The target was a lipocalin-like domain-containing protein from a Saprospirales bacterium.

Target sequence: MFASCGDDTEDCSAGLYGDDCENRLQDLYIGTWSGDDCDGDPYSIVISGGDTAEDIVILNGGLEIQGKATSQTMFDIPTQTLTEPVFQLEVTIVGDGTLLEDGTISFTATVTSAFGGGTCTNIMTKQ

Starting minibinder sequence: NDENGNPVVPVKINGVPSTITLVPDLIKDIEDQALEKFRESKEKDGKTKFVENLRIFDPVAGKYYLATVKASLYGIEILEATELPQ

Folding the sequences together gives this model.
Amino acid sequence: MFASCGDDTEDCSAGLYGDDCENRLQDLYIGTWSGDDCDGDPYSIVISGGDTAEDIVILNGGLEIQGKATSQTMFDIPTQTLTEPVFQLEVTIVGDGTLLEDGTISFTATVTSAFGGGTCTNIMTKQ
Amino acid sequence: NDENGNPVVPVKINGVPSTITLVPDLIKDIEDQALEKFRESKEKDGKTKFVENLRIFDPVAGKYYLATVKASLYGIEILEATELPQ
């Protein structure tokens, strides 16, 4: 007697979703996103696809931040230390993003550099 | 970048869109001044600071500037500059 798991949906390989596992999680986040920084000043980020279907690269100023789309609504920024290429400022960042139902991203990051540290959440709108 | 690999960044000089070539000594001078001004606030609160009245020498142009930079957790940006008389 075959016991079914009662599961109508197959688990997809990492970074894939949908009925045929053909949709890439990274594609949900790719784009140019604009909002205000933590001081209320306009800024933009560009999210592009990384090496795999779950990987994203967030270009924030001169920083190329490596991220991982973990679901259809969330990505993660694992702790990483980056060097800003012009002024050679070392920046340590950890964070996450949530794709909201209205199509915005709530982007939260904790950042440390020679200028101090802080945690900030920014609401970003796709352009 | 210029032919030597130095970054060439857009900066308004005297209100006119221009560029500054960031040679290593200039980069260090800007960083040192920005960090010193940041430390004078006696807070490392992570907020963006606008550091005004940085006196810098651009050796490529042979000119002194009075510059404003934006300093944040993510980096430094030269927003504008005014050429100083010699």

All structures and binding effects described here were inferred by computation, not observed in an experiment.

The first design made the substitution G46Y in a binder loop, where the glycine only grazed the target's F115 and G117. After G46Y, the binder was predicted to hold on to the target about as tightly as the starting sequence, which remained the running best. The tyrosine lay against target G117 and G118, and the binder's K47 came to rest on target D39. A ring laid on these glycines probably buried too little surface to matter.

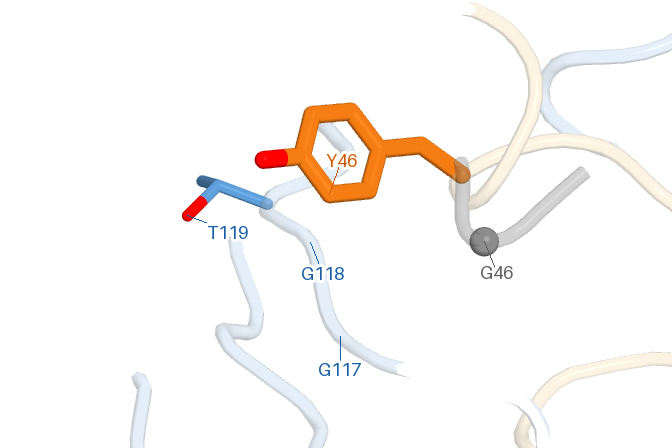
G46Y is shown with the old residue in gray, the new side chain in orange and target G117, G118 and T119 in blue. Here and below, any dashes link polar atoms that lie close in one sampled model; the text goes by what most predictions agree on, which may be fewer bonds.

Y74I changed another binder loop, where the tyrosine had leaned on target L63 and V111. For this binder, Y74I was predicted to help binding, and the design became the running best. The isoleucine kept the contact with L63 and gave up the one with V111, so the contacts alone did not explain the gain. A compact aliphatic side chain may have fitted this hydrophobic patch more comfortably than a long ring tipped with a hydroxyl.

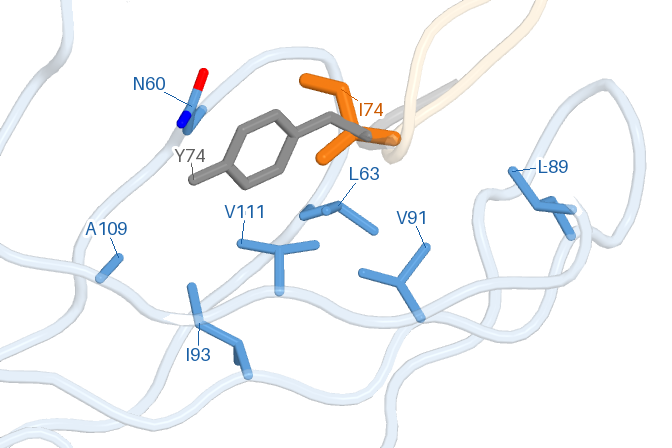
Y74I is shown among target residues including N60, L63, V91 and V111.

The next design paired P17E, in the binder's second strand, with F38L, in its helix. P17 had no lasting contact with the target, while F38 rested on target F115. For this variant, computed affinity fell relative to the running best, and the pair was dropped. E17 stayed clear of the target, L38 still met F115, and the binder's K44 now touched F115 and hydrogen-bonded to the backbone of target A114. None of that explained the loss. Removing a proline or adding negative charge against an acidic target could have been costly, as could shrinking the ring, but the effects could not be separated.

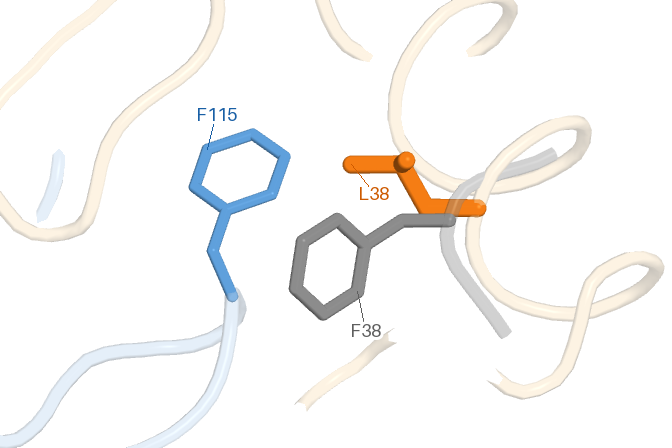
F38L is shown beside target F115.

I74H replaced the binder isoleucine that sat against target L63. The calculations indicated that I74H disfavored complex formation, so the isoleucine stayed. The histidine only brushed target D37, N60 and G61. Next door, the binder's L73 lost its backbone hydrogen bond to target S113 and its contact with G116, and binder L22 came away from target F87. With both tyrosine and histidine faring worse than isoleucine, this position seemed to prefer an aliphatic group to a ring bearing polar atoms.

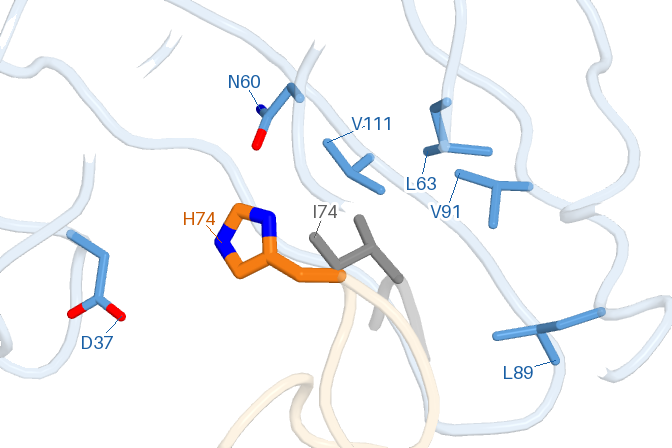
I74H is shown with target residues including D37, N60, L63 and V111.

Another design combined F38L with S41R. The binder's F38 lay on target F115, and S41, in a loop, had no stable partner on the target. Carrying both, the binder formed a modelled interaction that roughly matched that of the running best, and neither was kept. L38 maintained the F115 contact, while R41 found nothing to hold. Binder K49 gained a salt bridge to target D39, but binder A71 and L73 parted from target F115 and V111, respectively, and these changes may have offset each other.

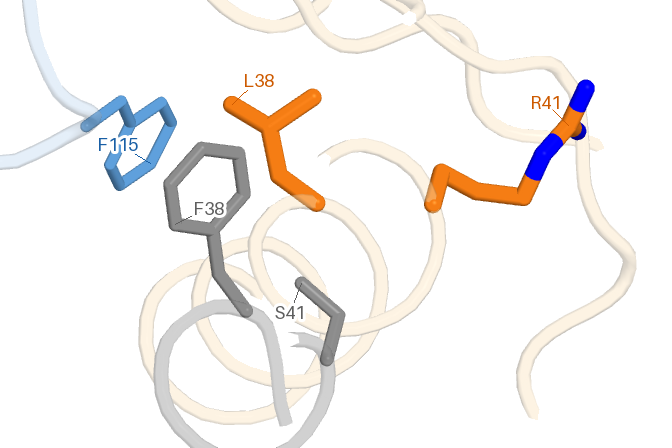
F38L and S41R are shown with target F115.

I30V shortened a side chain on the binder's helix that touched target F87. The substitution was predicted to be neutral with respect to affinity, leaving the running best unchanged. Valine still reached F87, which suggested that the extra methyl group of isoleucine contributed little.

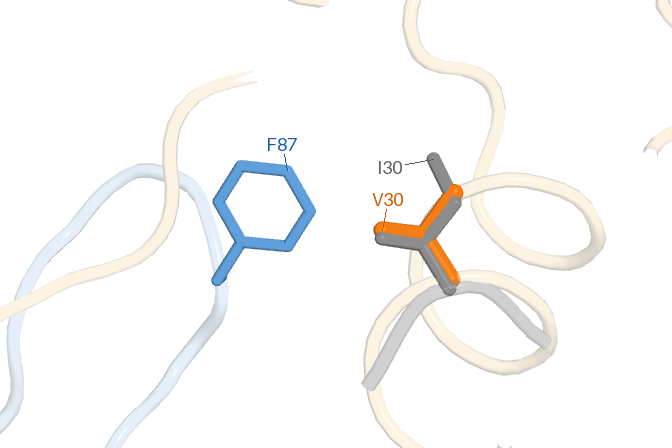
I30V is shown next to target F87.

E31I and F38L were then made together in the binder's helix, where E31 had skimmed target F87 and L89, and F38 had pressed on target F115. After these substitutions, the binder was expected to grip the target more tightly than the running best did, and both were carried forward. I31 settled against F87, and L38 stayed on F115. Trading a carboxylate for a hydrocarbon beside an aromatic ring was a plausible source of the gain, especially as the earlier pairs containing F38L had brought none. Still, neither substitution had been made alone, so the credit belonged to the pair.

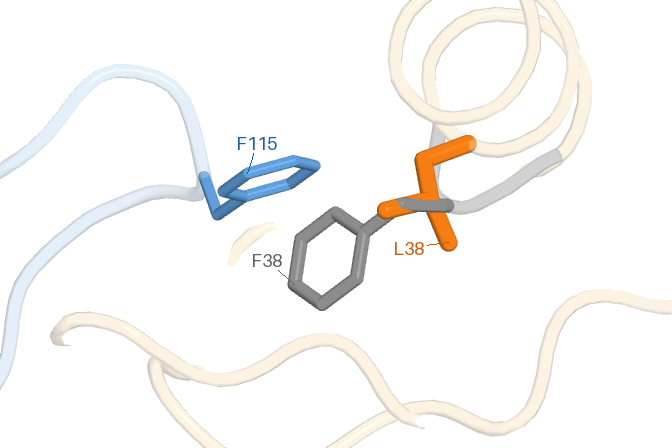
F38L is shown alongside target F115.

I30E put a charge on the binder's helix in place of an isoleucine that contacted target F87. For this binder, I30E was binding-neutral in the calculations and was not retained. The glutamate made no persistent contact, and the binder shifted on the target. Its P7 picked up target Q88, and its V9 and L22 picked up target V86. Meanwhile binder I27 left target F87, binder A34 left target F115, and binder L73 lost its backbone hydrogen bond to target S113. The new contacts may have paid for the old ones, so a similar outcome concealed a different interface.

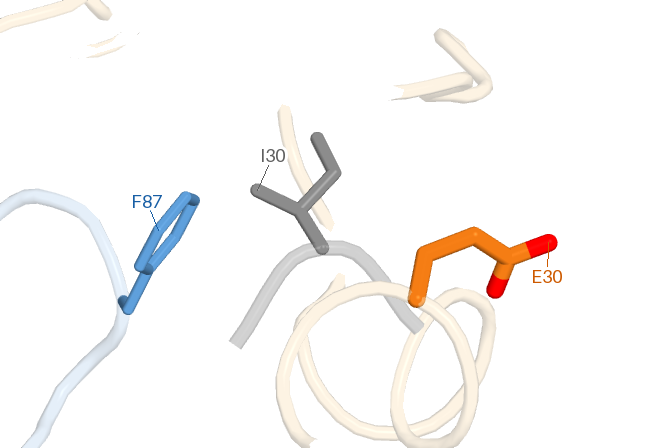
I30E is shown with target F87.

S72T altered the binder's fourth strand, where the serine made only glancing contact with target L89, S113 and F115. For the S72T variant, predicted affinity stayed level, and the running best stood. Threonine touched the same residues just as lightly, so its added methyl group apparently found nothing to fill.

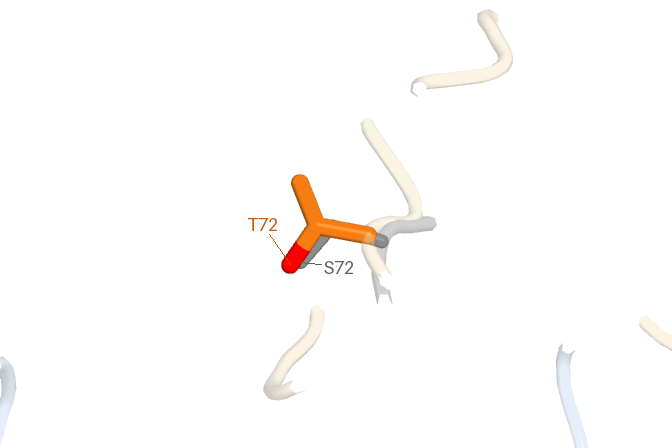
S72T is shown with no target residue near enough to draw.

A34L enlarged an alanine on the binder's helix that sat against target F115. The calculations indicated that A34L strongly favored complex formation, and this design became the running best. The leucine also lay on F115, presumably covering much more of the ring than a methyl group could. Elsewhere, binder K49 formed salt bridges with target D37 and D39 and a backbone hydrogen bond with D39, although binder I31 slipped off target F87. Fuller packing around F115 may have seated the binder so that its lysine could engage the acidic patch.

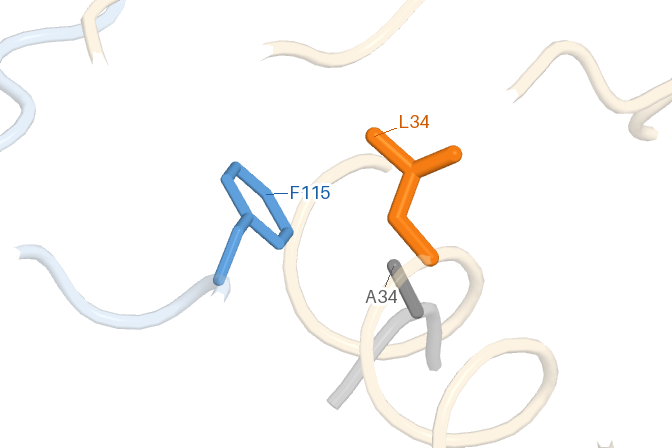
A34L is shown beside target F115.

F50Y added a hydroxyl to a ring in the binder's third strand that also touched target F115. Carrying F50Y, the binder formed an interaction predicted to be far weaker than that of the running best, and the phenylalanine was kept. The tyrosine hydrogen-bonded to target D41 instead of packing against F115. Binder I31 regained target F87, but the binder's K47 lost its contact with target D39, T48 its backbone hydrogen bond to that aspartate, and K49 its salt bridge to target D37. Satisfying the hydroxyl probably drew the ring out of the hydrophobic cluster and disturbed the preceding loop.

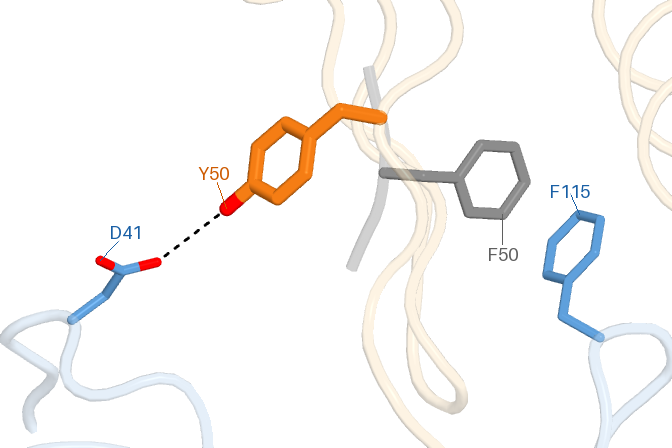
F50Y is shown with target D41 and F115.

V23T and Y64T came together, in a binder loop and the fourth strand, at positions with no sustained target contact. The substitutions greatly reduced computed affinity and were discarded. Neither threonine engaged the target, yet binder K47 left target D39, and binder K49 lost its salt bridge to target D37 and its backbone hydrogen bond to D39. The effect was presumably indirect, and this design alone could not assign it to either position.

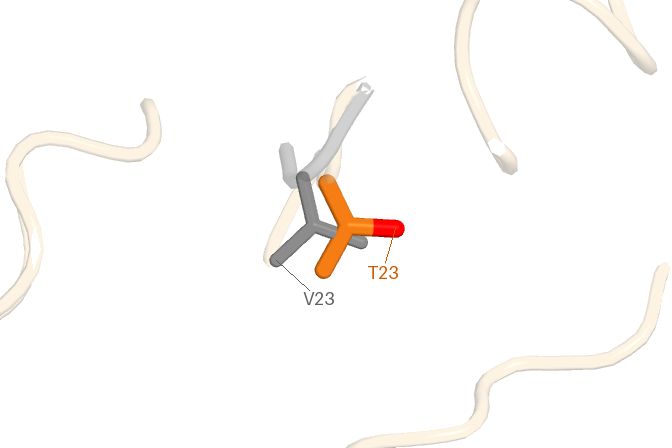
V23T is shown with no target residue within drawing distance.

N1Q lengthened the binder's first residue, which had no regular contact with the target. After N1Q, the modelled binder held on about as tightly as the running best, which stayed in place. The glutamine found no partner either, unsurprising for a conservative change at a chain end.

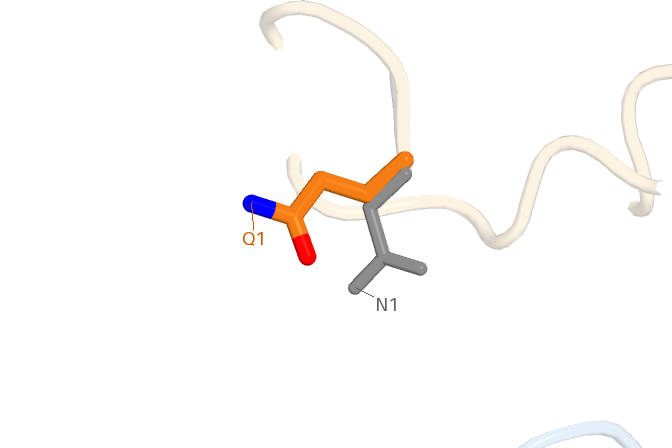
N1Q is shown without target residues, none being close enough.

Y64T was next made alone, removing a binder tyrosine that did not engage the target. For this binder, Y64T was predicted to hinder binding severely, and it was not adopted. T64 also stayed off the target, but binder K49 lost its salt bridges to target D37 and D39 and its backbone hydrogen bond to D39. This substitution was therefore enough for a large loss without V23T. The tyrosine may have braced the binder's own fold, helping to position the lysine-bearing loop.

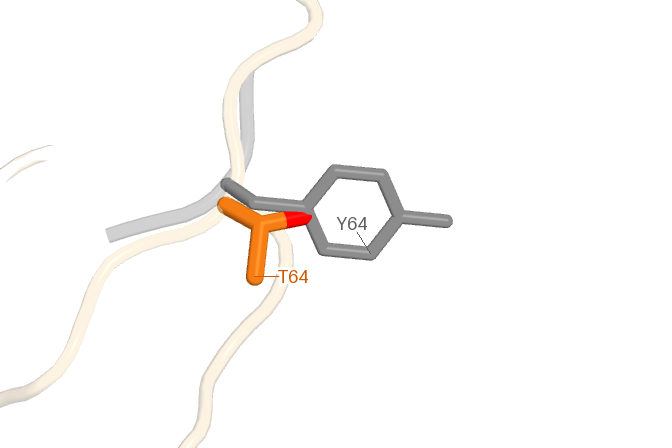
Y64T is shown with no target residue close enough to appear.

A further design joined Y64T to T82I, in the binder's fifth strand; neither original residue had a lasting target contact. For this variant, predicted affinity fell far below that of the running best, and the pair was set aside. The new side chains did not engage the target either, while binder K47 again lost target D39, and binder K49 its salt bridge to target D37 and backbone hydrogen bond to D39. T82I evidently did not make up for the missing tyrosine.

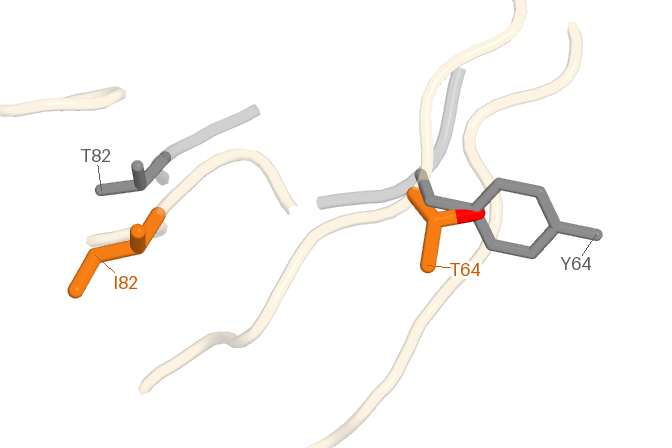
Y64T and T82I are shown with no target residue in drawing range.

T82I by itself replaced that same binder threonine, which lay outside the interface. The substitution reduced predicted affinity, though less drastically than Y64T had, and was not kept. I82 made no stable target contact, and binder K47 came off target D39. A subtle change in the binder's sheet was possible, but the contacts offered little explanation.

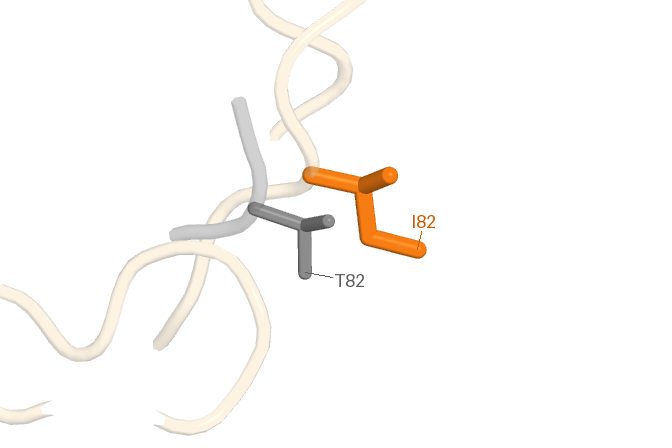
T82I is shown with no target residue near enough to include.

The best design overall carried E31I, A34L, F38L and Y74I. It was predicted to bind far better than the starting sequence, and its interface was modelled with confidence.

Final sequence: NDENGNPVVPVKINGVPSTITLVPDLIKDIIDQLLEKLRESKEKDGKTKFVENLRIFDPVAGKYYLATVKASLIGIEILEATELPQ

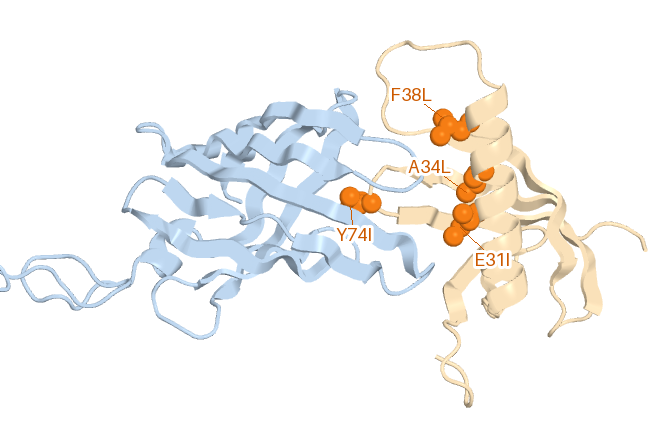
The whole final complex is shown with the target in pale blue, the binder in pale orange and the side chains that differ from the start as orange spheres.

The predictions favored a binder that wrapped the target's loop phenylalanines in hydrophobic side chains. Target F115 was surrounded by binder L34, L35, L38, F50, A71 and I76, with leucine much preferred to alanine at 34 and phenylalanine much preferred to tyrosine at 50. Target F87 was met by binder L22, I27, I30, I76 and I78, although position 30 tolerated valine and, with a shifted pose, glutamate. I31 and L38 were favored as a pair. Binder position 74 did best with a compact aliphatic group against target L63, while the neighboring L73 covered target V111, G116 and G117 and made a backbone hydrogen bond with S113.

At the target's acidic patch, the predictions favored a basic, hydrogen-bonding binder loop, with K47 and T48 on target D39, and K49 bridging target D37, D39 and D41. They disfavored polar rings at binder positions 50 and 74, as well as threonine at 64 and isoleucine at 82, where the original residues appeared to support the interface without touching the target.